Nanobody variants against a bacterial tetratricopeptide repeat protein

Target, a tetratricopeptide repeat protein (possibly one domain of it) from a Gammaproteobacteria bacterium: MANINSLTRMLERGQDSALLRFGLACAYLKEKPQDYQASLIQHLEQCLHLDPNYTAAYTMLAKAQIDQEAVSDAKRTLTAGIARASAQKDLQAEKTMAVFLKRISH

Starting nanobody: EVQLVESGGGLVQPGGSLRLSCAASDYISSFAVLGWYRQAPGKGREFVAAINDRDDTLYADSVKGRFTISRDNSKNTVYLQMNSLRAEDTAVYYCAAFSFYASEPDYWGQGTQVTVSS

Residues are numbered sequentially along each chain, without an antibody numbering scheme. All structures and effects on binding described here were computed, and none was measured.

The site combined a largely hydrophobic patch on the target (M1, A2, M10, L19, L20 and F22) with polar neighbours. The binder covered the patch with V33 from CDR1, framework residues Y37 and F47, D56 and L58 from CDR2, and F98 from CDR3. Around it, binder R54 and D61 formed salt bridges with target D51 and R13, respectively. Each variant was made from, and compared with, the best design so far, called the working design.

Variant 1 changed L to K at position 58 and F to I at position 100. Binder L58 had packed against target M10, Q15, L19 and L20, and F100, in CDR3, against target A56. The pair was predicted to impair binding severely. No reliable pose emerged, plausibly because lysine brought a charge into a hydrophobic spot.

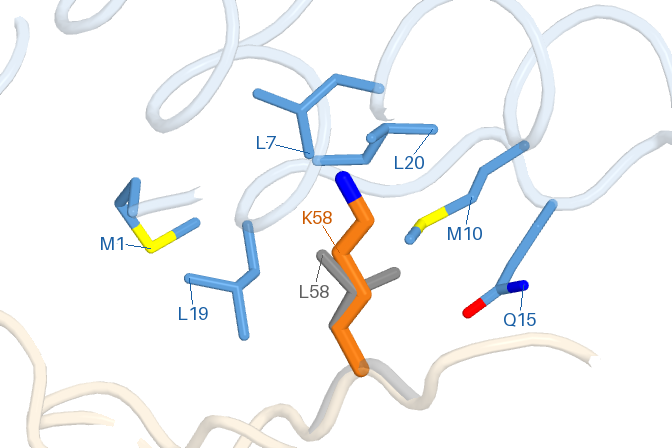
L to K at position 58, overlaid on the earlier pose near target M10, L19 and L20, with the old side chain gray, the new one orange and target residues blue. The close-ups each come from a single predicted structure, whose polar contacts are dashed; the text goes by what most predictions agree on, which may be fewer bonds.

Variant 2 made L to Y at position 58 and A to T at position 102, where the CDR3 alanine had only grazed target L29. Predicted binding was far weaker, and the binder could not be placed with confidence. A rigid tyrosine ring may have fitted poorly in the space leucine occupied.

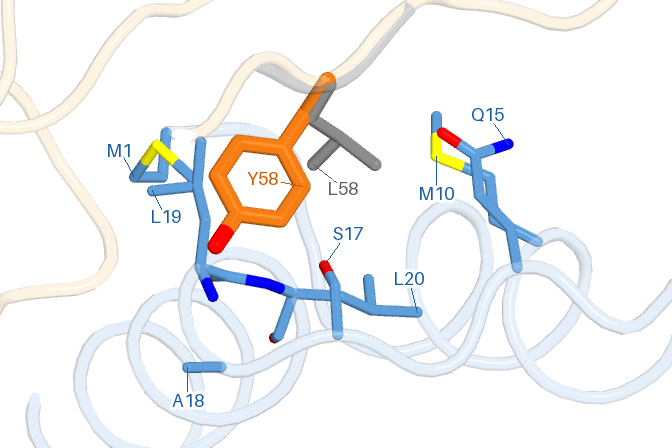
L to Y at position 58, overlaid on the earlier pose among target M10, Q15, L19 and L20.

Variant 3 altered neighbours in CDR2, A to G at position 50 and I to W at position 51. Both had made only faint contact with target L19. This was predicted to impair binding greatly and gave no dependable pose. Glycine's flexibility or tryptophan's bulk could have disturbed the strand leading into the loop.

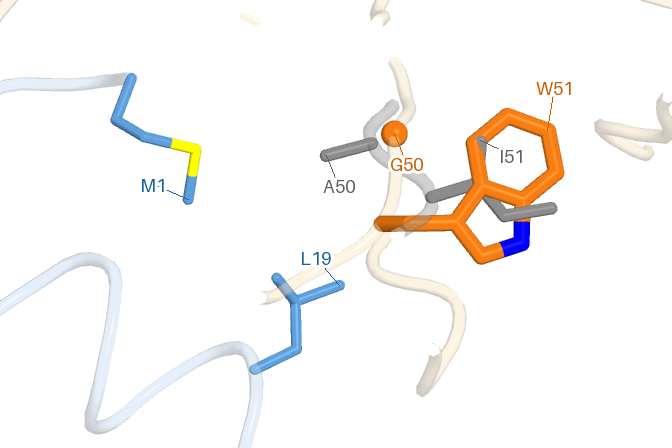
A to G at position 50 and I to W at position 51, overlaid on the earlier pose beside target M1 and L19.

Variant 4 carried S to G at position 99 and F to R at position 100. The serine had no lasting target contact, while the phenylalanine lay against target A56. Together they were predicted to improve binding greatly, and this became the working design. R100 formed a salt bridge with target D90, and binder F47 and S103 gained packing against target M1 and C26, respectively. Arginine suited the nearby acid, but G99, still without steady contact, may also have helped by letting CDR3 settle differently.

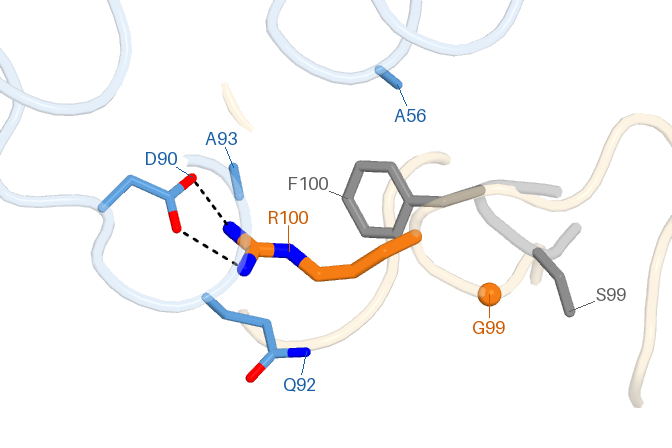
S to G at position 99 and F to R at position 100, with target A56, D90, Q92 and A93.

Variant 5 combined L to Y at position 58 with Y to R at position 101. The leucine had sat against target M10, L19 and L20, and the CDR3 tyrosine against target T96. A large loss of binding was predicted, with no trustworthy pose. Tyrosine at 58 had now fared badly with different partners, making it the likelier cause.

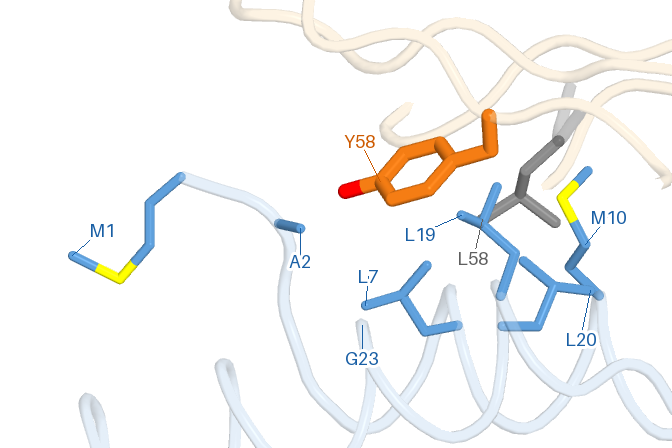
L to Y at position 58, with target M10, L19 and L20.

Variant 6 introduced R to K at position 100 and Y to W at position 101, replacing the residues that paired with target D90 and leaned on target T96. The mutations were predicted to impair binding, so G99, R100 and Y101 stayed. K100 packed against target A56 without a salt bridge, and W101 spread over target T59, A93 and T96. The recently gained packing by binder F47 and S103 disappeared, suggesting that the larger ring had shifted the fit.

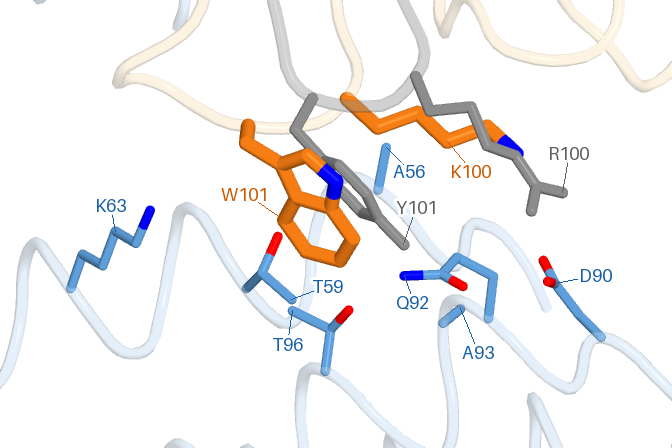
R to K at position 100 and Y to W at position 101, with target A56, T59, D90, A93 and T96.

Variant 7 put rings into CDR2, with N to F at position 52 and L to F at position 58. N52 had brushed target L19 and Y54, and L58 had packed into the hydrophobic patch. Binding was predicted to suffer badly, and the pose was uncertain. Hydrophobic character alone seemed insufficient here, although either ring could have caused crowding.

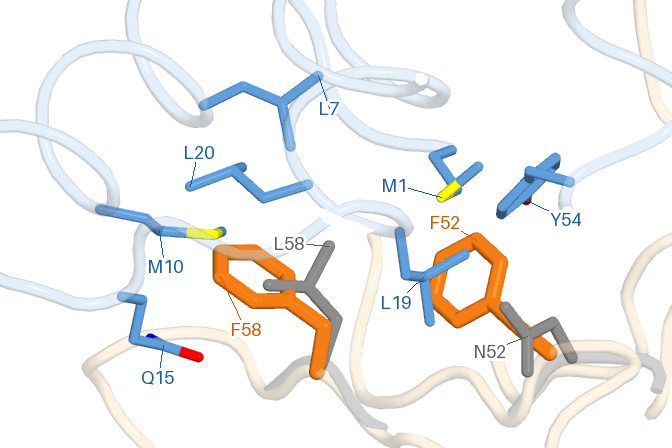
N to F at position 52 and L to F at position 58, overlaid on the earlier pose near target M10, L19, L20 and Y54.

Variant 8 paired Y to R at position 59 with A to I at position 102. Y59, in CDR2, had made a backbone hydrogen bond to target Q15, and A102 had lightly touched target F22 and C26. The changes were predicted to impair binding sharply. The hydrogen bond was gone, and R59 and I102 merely grazed target M10 and M60, respectively. Tyrosine may have been holding its own backbone in place for that bond.

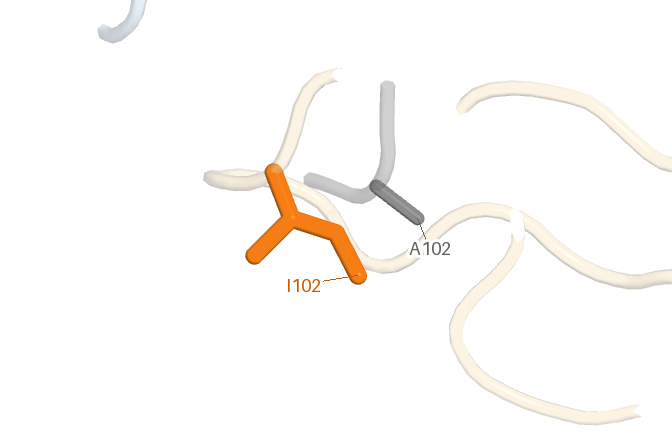
A to I at position 102, with no target residue near enough to draw.

Variant 9 made A to S at position 50 and L to M at position 58. The alanine had packed against target M1, and the leucine against target M10, L19 and L20. Despite the modest chemistry, predicted binding dropped steeply and no convincing pose remained. Serine added polarity near a hydrophobic residue and methionine lacked leucine's branched shape, so either could have been responsible.

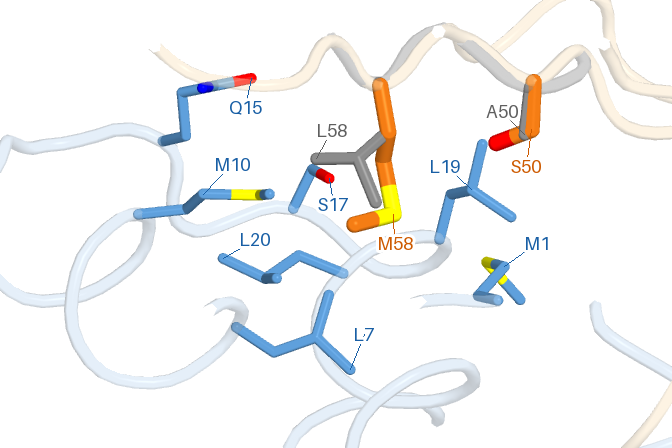
A to S at position 50 and L to M at position 58, overlaid on the earlier pose beside target M1, M10, L19 and L20.

Variant 10 changed N to L at position 52 and Y to N at position 101, giving up faint contacts with target L19 and Y54 and packing against target T96. This was predicted to impair binding heavily. The binder adopted another pose, with L52 against target A2 and M10 and a backbone hydrogen bond from N101 to target R9. Those contacts apparently made a poor substitute for the earlier arrangement.

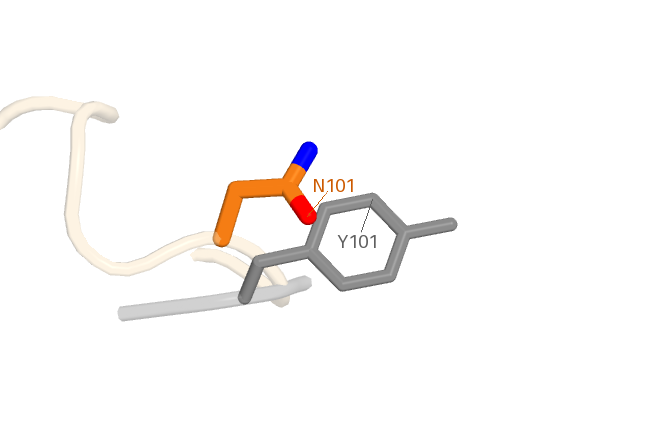
Y to N at position 101, with the earlier binder overlaid on the new pose and no target residue near enough to draw.

Variant 11 carried V to I at position 33 and I to A at position 51. In the working design, V33 only skimmed target M1, L19 and Y54, and I51 skimmed target L19. The pair was predicted to improve binding and was carried forward. I33 packed against target L19 and F22, while A51 remained marginal. Binder R54 gained packing against target Y54, binder Y101 reached target A56, and binder D56 hydrogen-bonded to the backbone of target L19. Isoleucine's extra carbon probably filled a gap, though the smaller alanine may also have let CDR2 settle.

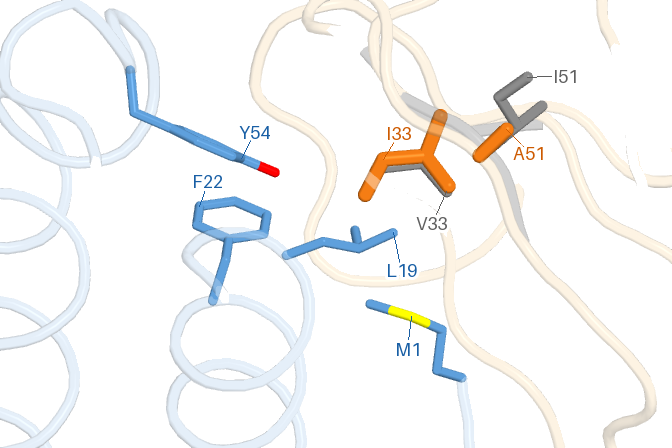
V to I at position 33 and I to A at position 51, with target M1, L19, F22 and Y54.

Variant 12 introduced Y to Q at position 59 and S to R at position 103, at the residues that bonded to target Q15 and rested against target C26. A major loss of binding was predicted, without a reliable pose. Arginine may have been too large beside C26 or been repelled by target K30, and the tyrosine's loss could have added to the cost.

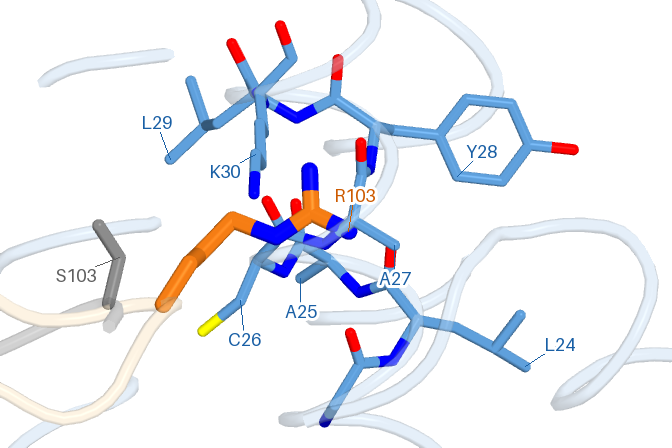
S to R at position 103, overlaid on the earlier pose near target C26, L29 and K30.

Variant 13 combined I to Y at position 33 with E to L at position 104. I33 had packed against target L19 and F22, and E104, in CDR3, had formed a salt bridge with target K30. These mutations were predicted to impair binding severely, leaving the pose unresolved. Tyrosine may have overfilled the space, and leucine could not pair with the lysine's charge.

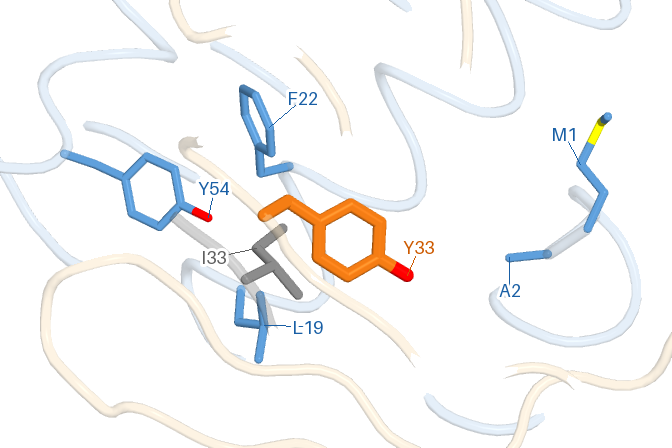
I to Y at position 33, with target M1, L19, F22 and Y54.

Variant 14 made R to K at position 100 and S to A at position 103, whose original side chains met target D90 and C26. Predicted binding was essentially unchanged, and the working design stayed. A103 still packed against C26, but K100 lost the salt bridge and only brushed target A56. The bridge therefore looked dispensable here, which pointed toward tryptophan as the cost in variant 6.

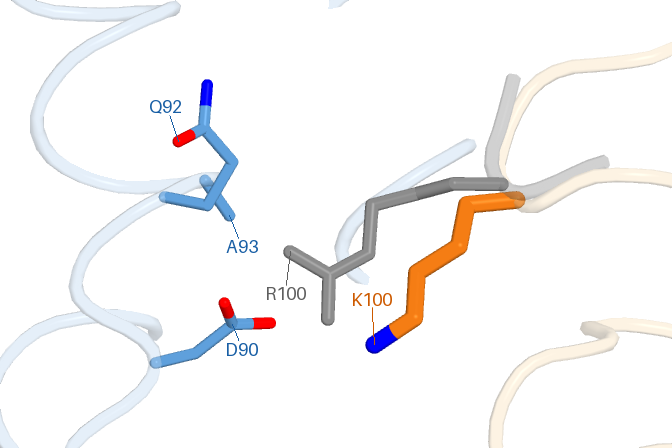
R to K at position 100, with target D90, Q92 and A93.

Variant 15 paired I to V at position 33 with F to W at position 98. I33 had lain against target L19 and F22, and F98 against target M1. The pair was predicted to leave binding about the same and was not adopted. V33 kept only the packing against L19, and W98 stayed on M1. Binder D56 gained target S17, while binder R54 lost target Y54. Either both swaps were mild or their effects cancelled.

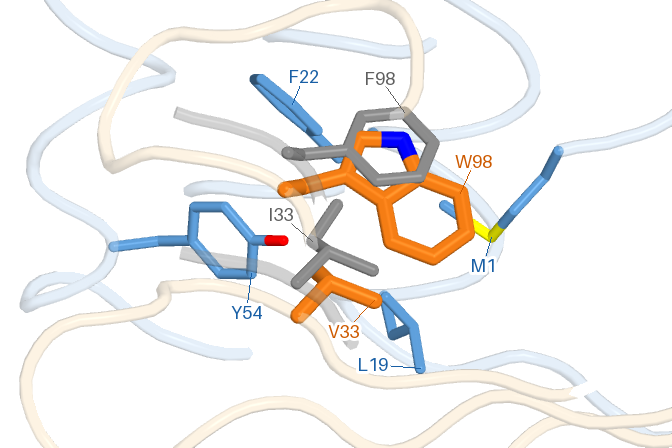
I to V at position 33 and F to W at position 98, with target M1, L19, F22 and Y54.

Variant 16 changed I to A at position 33 and Y to N at position 59, the residues that packed against target L19 and F22 and bonded to target Q15. This was predicted to impair binding. A33 barely reached the patch, and N59 lost the hydrogen bond. Binder A32 and F98 picked up target F22, but binder Y37, F47 and R54 each lost packing. The interface seemed to rearrange around the smaller residues without fully compensating.

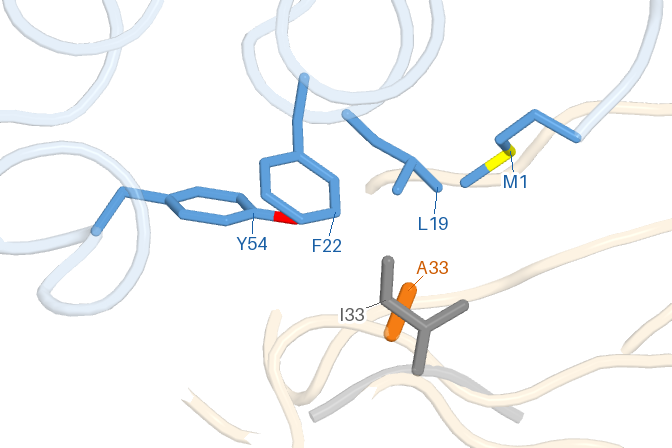
I to A at position 33, with target M1, L19, F22 and Y54.

Variant 17 carried Y to D at position 59 and R to Q at position 100, at the partners of target Q15 and D90. Weaker binding was predicted. D59 only grazed target M10 and Q15, and Q100 target A56. Binder D56 also lost its hydrogen bond to target L19, and binder Y101 its packing against target A56. Losing the tyrosine or the positive charge could each have contributed.

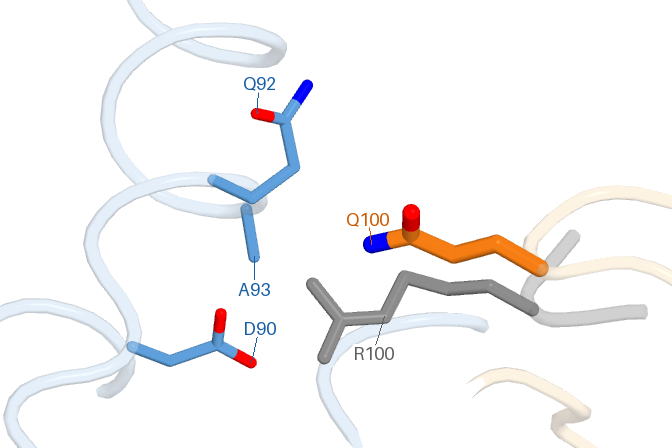
R to Q at position 100, with target D90, Q92 and A93.

The best design overall was variant 11, which differed from the start by I33, A51, G99 and R100. It had a confidently modelled interface and was predicted to bind far better than the starting nanobody.

Final sequence: EVQLVESGGGLVQPGGSLRLSCAASDYISSFAILGWYRQAPGKGREFVAAANDRDDTLYADSVKGRFTISRDNSKNTVYLQMNSLRAEDTAVYYCAAFGRYASEPDYWGQGTQVTVSS

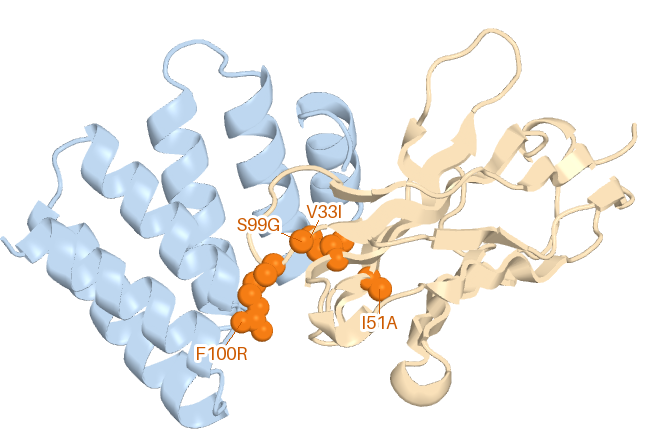
The final complex, with the target pale blue, the binder pale orange and the side chains that differ from the start as orange spheres.

The predictions favored a closely fitted hydrophobic centre, although paired mutations left individual contributions uncertain. Binder position 58 suited leucine against target M10, L19 and L20, and every variant replacing it lost a reliable pose. Position 33 suited isoleucine against target L19 and F22, with valine tolerated alongside W98. Binder Y37, F47 and an aromatic residue at 98 covered target M1. Binder Y59 was worth keeping for its backbone bond to target Q15, since every variant without it had poorer predicted binding.

At the rim, the favored design matched charges, with binder R54, D61, R100 and E104 facing target D51, R13, D90 and K30, respectively. In CDR3, the predictions favored G99 together with R100, though lysine at 100 was tolerated alongside A103. They also favored tyrosine at 101 and small residues at 102 and 103. They argued against bulky replacements at binder positions 33, 51 and 52, against changing A50, and against putting a charge or a ring in place of L58.